Client: The target is a DUF3783 domain-containing protein from Thermococcus: MILVIGFEKEEFFKLKNILSEFKIYGVPEYCRDWVVEEVIEKAPSFKANTNWHWRKFILMHGIPNEKVKEVMKRIKLLGIPDVIFATTTPTSLTWKLEDLLNELIREDEYFRKLKEEKQKMNTFYLKIRKD

The starting nanobody, numbered sequentially along its chain, is: QVQLVETGGGLVQPGGSLRLSCTASGYSISYFPMNWVRQAPGKGLEWLSGINGDGSHTWYVDSVKGRFTISRDNAKNTLYLQMNSLQPDDTAVYFCAREMLRFSEGYRPAYWGQGTQVTVSS

This is the structural model for those sequences.
């Protein structure tokens, strides 16, 4: 199962087309304070606009790791920037959805900072190498 | 290099208290949920408690609720477990662990420390 949050209507239609063999659902804003496991259980009944968050999330539940890699590859080819990919864990299933989204943003900030430090180091090395 | 180091274990009498510390190096723990787990002699791993990145939410297994308190000091890059009312069946090696919620190719799974021994004996 794939849950999506923060995608525009046109983007969500594209996701459904490229992921047609997967169960994919948009999560409505009223699920913000629901437990993640409850969101998963009720997801097939959702008819919702997912465009209520400033960040874009792809939450994958019960998908084998090789299939997860394929999903990420297909979505990246759409060229939609700044998408956060996650898989559910036994721990995260017990959290409120909003708390999970906040932790995903926090982890994303760490990796952004790592990327910035790597870019600064590359610039420094190019400067001292005369290339 | 990411590293987690647990300290504060030892021998204590039943009803006693200990405070475990877990200090991280090579990254800031403020970006990740953190957990305490233990392994009793001849037994598997048991999850005890978790805390989110800013410490606003905590979780406990029922057997330690009211006796154990998880906390973090992100400025010191340190996770804590305050253990009160210790009993002989709390005897174990205690580990801290980082949990990662994102999926990323080539990213390593959760990191574990070496553990610290807690022995509760009269």

Consultant: All structures and binding effects here are computed predictions, with no experiment behind them.

Client: What happens with binder tyrosine 31 to histidine plus glycine 53 to tyrosine? Tyr31, in CDR1, rests against target Arg106, Glu109 and Tyr110 and hydrogen-bonds to Lys113. The backbone of Gly53, in CDR2, hydrogen-bonds to target Glu103.

Consultant: The predicted effect is negative, so the starting design remains the parent sequence, the best so far on which each variant is built. This variant has no reliably modelled placement on the target, and the pair alone cannot show which edit is responsible.

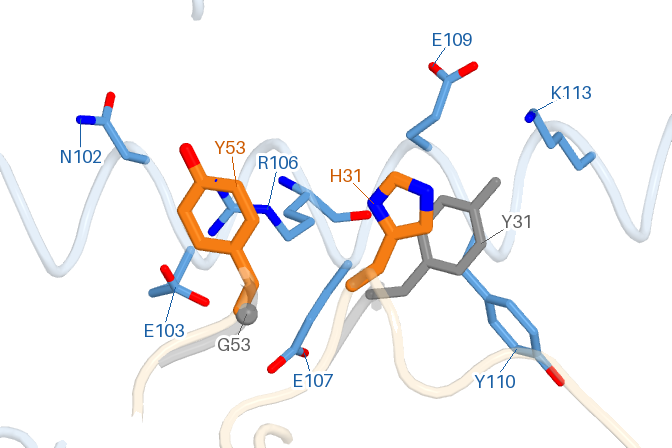
Tyrosine 31 to histidine and glycine 53 to tyrosine, overlaid on the parent pose, with old side chains gray, new ones orange and target residues including Glu103, Tyr110 and Lys113 blue. Throughout, dashed lines are the polar contacts of just the one model drawn; some don't hold up in repeat predictions, and the text doesn't count them.

Client: Binder Pro33, in CDR1, touches target Trp95. How does proline 33 to leucine fare?

Consultant: It is predicted to be harmless, with no gain, so the parent sequence stays. Leucine also meets Trp95, and its extra bulk apparently adds nothing.

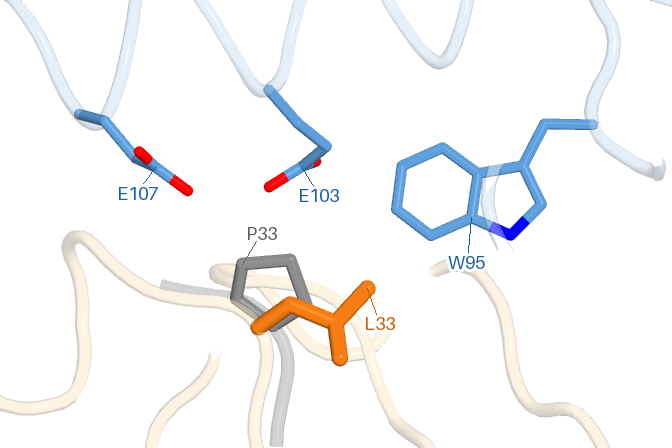
Proline 33 to leucine, with target Trp95, Glu103 and Glu107.

Client: And asparagine 52 to serine? Binder Asn52, in CDR2, lies against target Glu103 and hydrogen-bonds to it.

Consultant: That brings a predicted loss, with no trustworthy pose, and the edit is dropped. Serine can also hydrogen-bond, but it may be too short to reach the target from here.

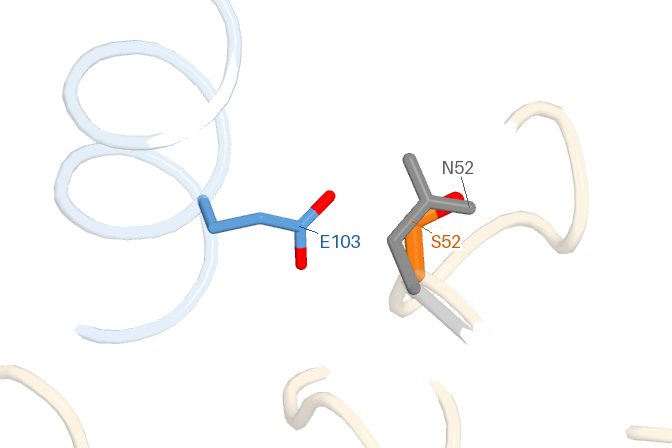
Asparagine 52 to serine, beside target Glu103.

Client: Binder Tyr27, in CDR1, leans on target Tyr110. What about tyrosine 27 to methionine?

Consultant: The predicted effect is neutral, and the edit is not kept. Methionine finds no steady partner. Elsewhere, binder Trp47 picks up target Thr91, and binder Tyr31 loses target Glu109. The ring at 27 seems dispensable.

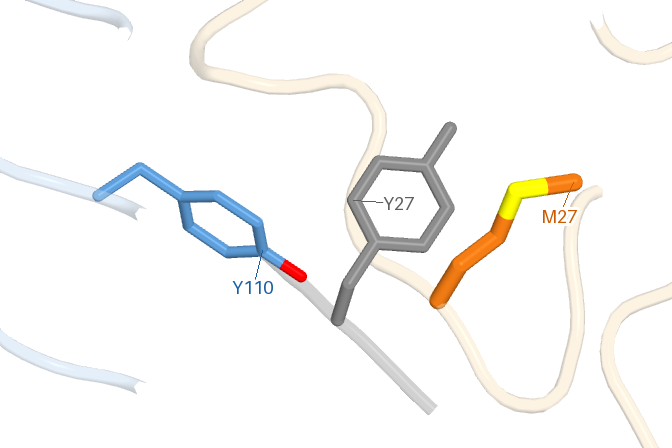
Tyrosine 27 to methionine, near target Tyr110.

Client: Suppose tyrosine 31 to isoleucine comes with tyrosine 107 to phenylalanine. Binder Tyr31 spans the target helix from Arg106 to Lys113, and binder Tyr107, in CDR3, touches target Phe111.

Consultant: The predicted loss is large, and neither edit stays. The binding geometry becomes uncertain. Isoleucine has neither the flat ring nor the hydroxyl of Tyr31, which could explain it, though removing the hydroxyl at 107 may contribute too.

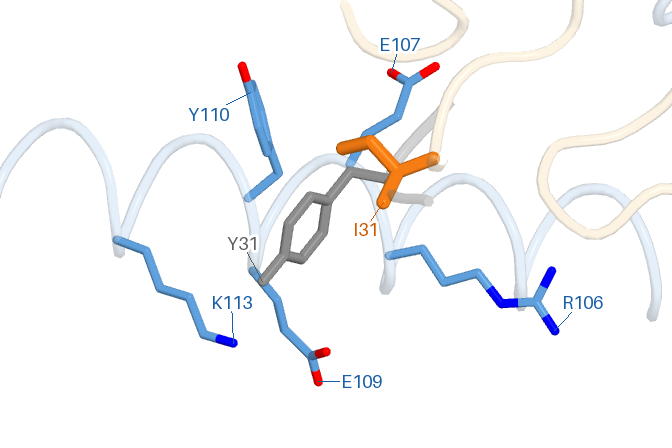
Tyrosine 31 to isoleucine, with target Arg106, Glu109, Tyr110 and Lys113.

Client: How about aspartate 54 to glutamate with arginine 102 to methionine? Binder Asp54, in CDR2, forms a salt bridge with target Arg106. Binder Arg102, in CDR3, forms one with target Asp108, lies against Glu107 and Phe111, and hydrogen-bonds to Glu107 through its backbone.

Consultant: Together they are predicted to be harmless but no help, so the parent sequence stands. Glu54 only grazes Arg106, while the backbone of binder Ser30 gains a hydrogen bond to that arginine. Met102 keeps the packing and backbone bond of its predecessor and adds target Ile84. Both salt bridges disappear, suggesting that they matter little or that the new contacts compensate.

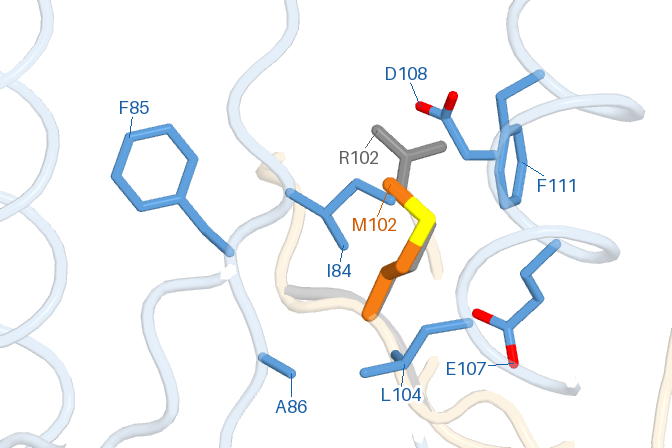
Arginine 102 to methionine, with target Ile84, Glu107, Asp108 and Phe111.

Client: What does phenylalanine 32 to lysine do? This ring in the binder's CDR1 sits against target Glu107 and Tyr110.

Consultant: It is predicted to be very harmful, so Phe32 stays. No dependable pose emerges. Lysine might seem a natural partner for Glu107, but a flexible, charged chain probably cannot replace the ring's packing against the helix.

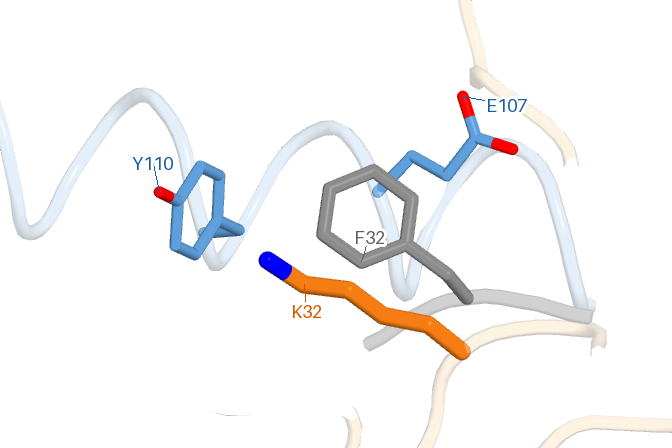
Phenylalanine 32 to lysine, overlaid on the parent pose, with target Glu107 and Tyr110.

Client: What of aspartate 54 to serine, at the binder position that pairs with target Arg106?

Consultant: There is no clear predicted gain or loss, and the parent sequence is unchanged. Serine only brushes target Glu103 and Arg106, and the binder Ser30 backbone again bonds to Arg106. A negative charge at 54 appears optional, perhaps because that bond stands in for it.

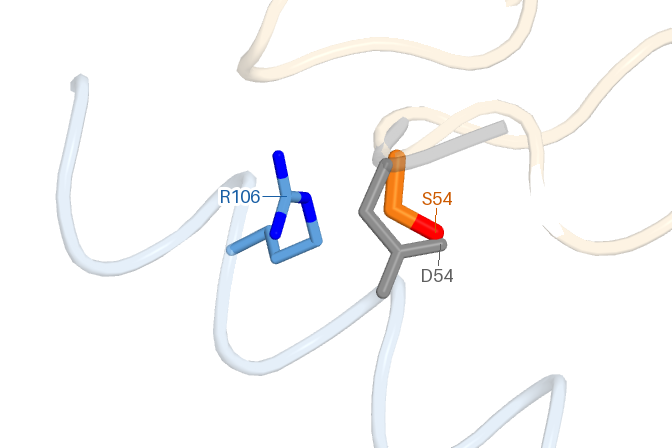
Aspartate 54 to serine, beside target Arg106.

Client: And glycine 53 to tyrosine by itself? Binder Gly53 has that backbone hydrogen bond to target Glu103.

Consultant: The predicted effect is negative, and glycine is retained. The variant cannot be placed with confidence. A large ring may crowd the helix where the backbone approaches it, or the loop may need glycine's flexibility. This edit could account for the earlier loss alongside histidine 31, whose own effect remains unknown.

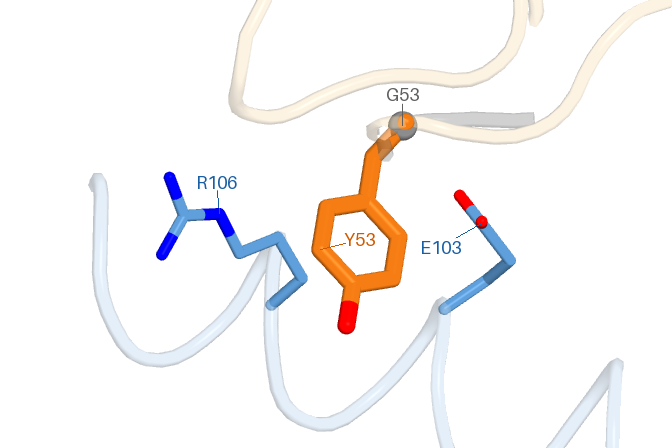
Glycine 53 to tyrosine, with target Glu103 and Arg106.

Client: In CDR3, consider leucine 101 to phenylalanine with phenylalanine 103 to tyrosine. Binder Leu101 touches target Trp95, Leu100, Glu103, Leu104 and Glu107, with a backbone hydrogen bond to Glu107. Binder Phe103 meets target Val68, Lys69, Met72 and Thr87, and pairs backbone to backbone with Phe85 in a strand.

Consultant: That is a predicted gain, and this variant becomes the parent sequence. Both backbone bonds survive. Phe101 trades packing against target Leu104 and Glu107 for Thr91 and Ser92. Tyr103 rests on target Val68, Met72 and Phe85 and adds a hydrogen bond to Asn65. Binder Asn52 also shifts from target Glu103 to Trp95, and binder Ser104 reaches target Phe111. The larger ring at 101 may fill the space beside Trp95 better, and the new hydroxyl may help, but their contributions cannot be separated.

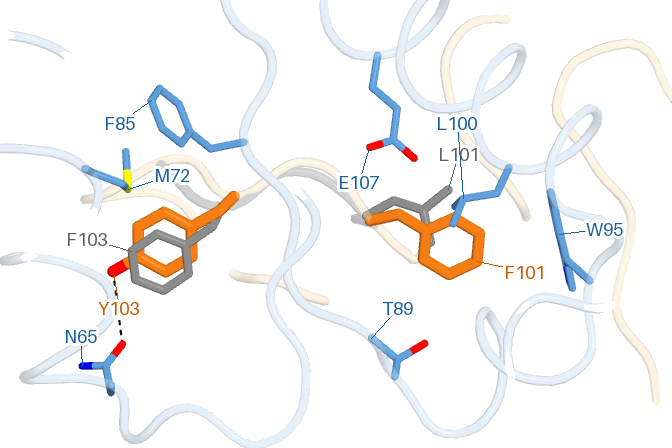
Leucine 101 to phenylalanine and phenylalanine 103 to tyrosine, with target Asn65, Met72, Phe85, Trp95, Leu100 and Glu107.

Client: What if glycine 53 to tyrosine is paired with glutamate 99 to glutamine? Binder Gly53 still bonds to target Glu103, and binder Glu99, in CDR3, hydrogen-bonds to target Thr89 and Thr91.

Consultant: A large predicted loss follows, and both edits are discarded. There is no reliable pose to read contacts from. Tyrosine 53 is already unfavorable alone, and glutamine may add to the damage by accepting the threonines' hydrogen bonds less well. The parent sequence differs between those variants, however, so that inference is tentative.

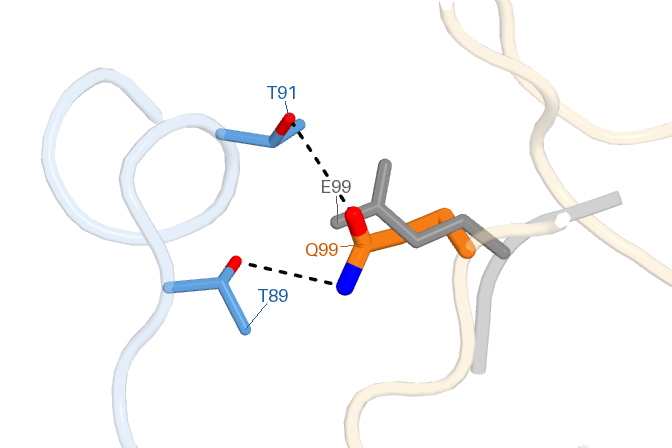
Glutamate 99 to glutamine, with target Thr89 and Thr91.

Client: Binder Phe32 still lies against target Glu107 and Tyr110. How does phenylalanine 32 to glutamate do?

Consultant: The predicted effect is strongly negative, so the ring stays. The variant's placement is unresolved. Repulsion from Glu107 is possible, but since lysine also fares badly, the likelier shared cause is replacing a hydrophobic ring with a charge of either sign.

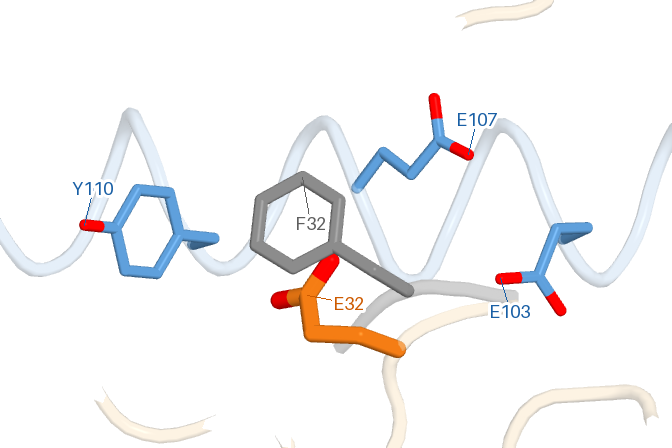
Phenylalanine 32 to glutamate, overlaid on the parent pose, with target Glu103, Glu107 and Tyr110.

Client: What about proline 33 to alanine? In this parent sequence, binder Pro33 touches target Trp95 and Glu103.

Consultant: This edit is predicted to be helpful and is carried forward. Alanine keeps the Trp95 contact and makes a backbone hydrogen bond to Glu103. Unlike proline, it has a backbone NH to donate. So does leucine, which shows no such bond or gain in the starting design, so small size or the altered CDR3 probably matters as well.

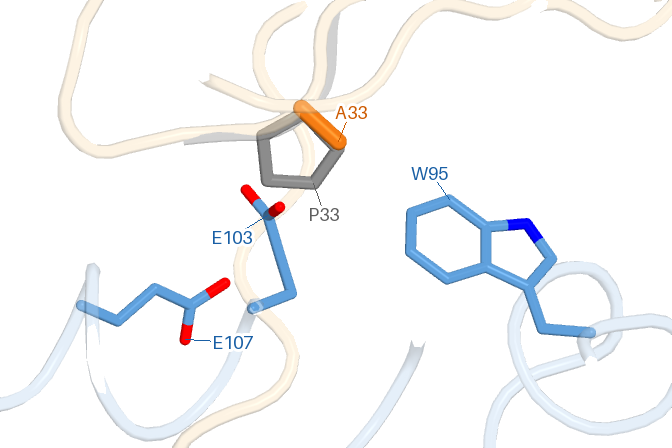
Proline 33 to alanine, with target Trp95, Glu103 and Glu107.

Client: Binder Tyr103 hydrogen-bonds to target Asn65, sits against Val68, Met72 and Phe85, and pairs with the Phe85 backbone. What comes of tyrosine 103 to isoleucine?

Consultant: Predicted binding is about the same, so tyrosine remains. Isoleucine keeps the backbone pairing and touches target Met72, Ala86 and Thr87, while binder Phe32 gains target Phe111. Hydrophobic bulk and the backbone bond seem sufficient here, without an aromatic ring or the link to Asn65.

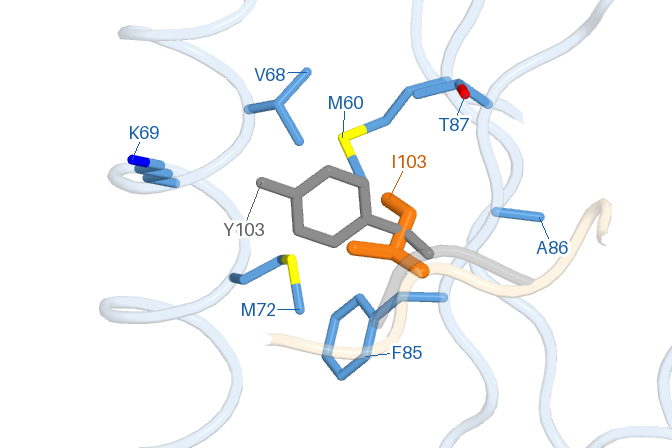
Tyrosine 103 to isoleucine, with target Val68, Met72, Phe85, Ala86 and Thr87.

Client: And glutamate 99 to threonine? Binder Glu99 has its hydrogen bonds to target Thr89 and Thr91.

Consultant: It is predicted to be harmful and is left out. Threonine loses both bonds and makes only glancing contact with target Glu107. It is probably too short, and a poor substitute for a carboxylate as a partner for the two threonines.

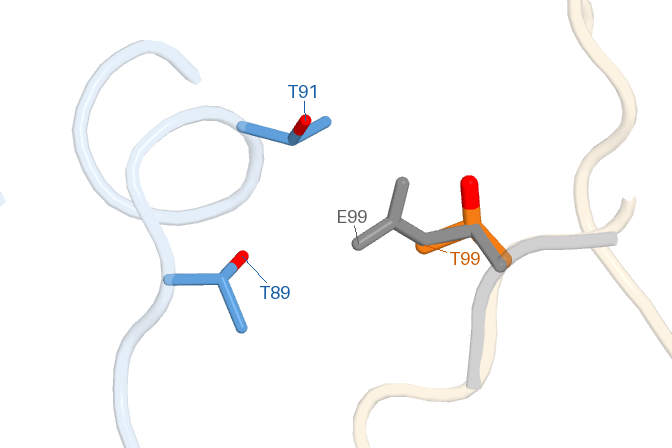
Glutamate 99 to threonine, with target Thr89 and Thr91.

Client: Binder Glu105, in CDR3, forms a salt bridge with target Lys69. What happens with glutamate 105 to proline?

Consultant: The predicted effect is positive, and proline joins the parent sequence. The salt bridge gives way to packing against target Met72, while binder Tyr103 gains target Ala86 and loses its bond to Asn65. Proline's nonpolar ring plausibly suits the methionine, and it may also stiffen the loop in a favorable shape.

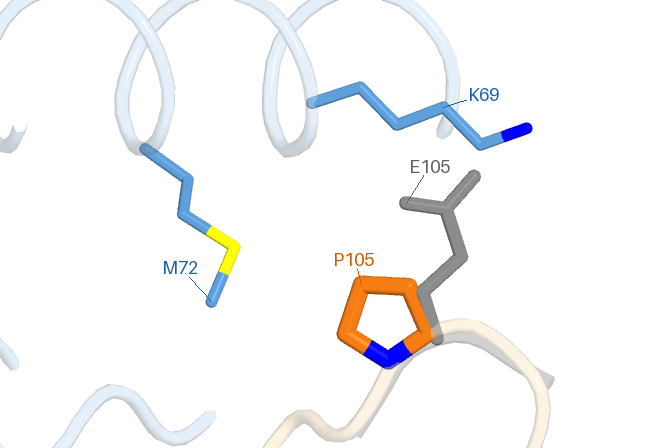
Glutamate 105 to proline, with target Lys69 and Met72.

Client: Which design comes out best overall?

Consultant: The one combining proline 33 to alanine, leucine 101 to phenylalanine, phenylalanine 103 to tyrosine and glutamate 105 to proline, with a large predicted gain over the start. Its sequence is: QVQLVETGGGLVQPGGSLRLSCTASGYSISYFAMNWVRQAPGKGLEWLSGINGDGSHTWYVDSVKGRFTISRDNAKNTLYLQMNSLQPDDTAVYFCAREMFRYSPGYRPAYWGQGTQVTVSS

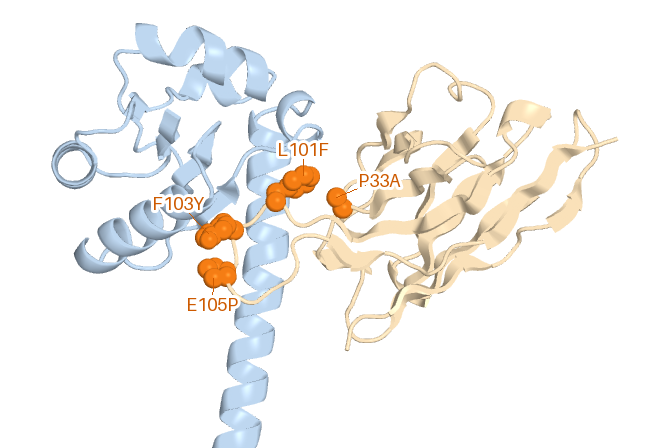
The whole final complex, with the target pale blue, the binder pale orange and side chains that differ from the start as orange spheres.

Client: So what does this target want from a binder?

Consultant: The predictions favor hydrophobic packing supported by backbone hydrogen bonds. In the binder's CDR3, that means phenylalanine at 101 beside target Trp95, together with tyrosine or isoleucine at 103 along the Phe85 strand, and proline at 105 against Met72. Binder position 99 does best as glutamate, reaching target Thr89 and Thr91. In CDR1 they favor phenylalanine at 32 and probably tyrosine at 31 against the helix carrying target Tyr110. Alanine at 33 and glycine at 53 let the binder backbone bond to target Glu103, and asparagine is preferred to serine at 52.

The salt bridges from binder positions 54, 102 and 105 look replaceable, as does the ring at 27. The predictions argue against a charge at 32, a bulky ring at 53, and shortening the polar side chains at 52 or 99.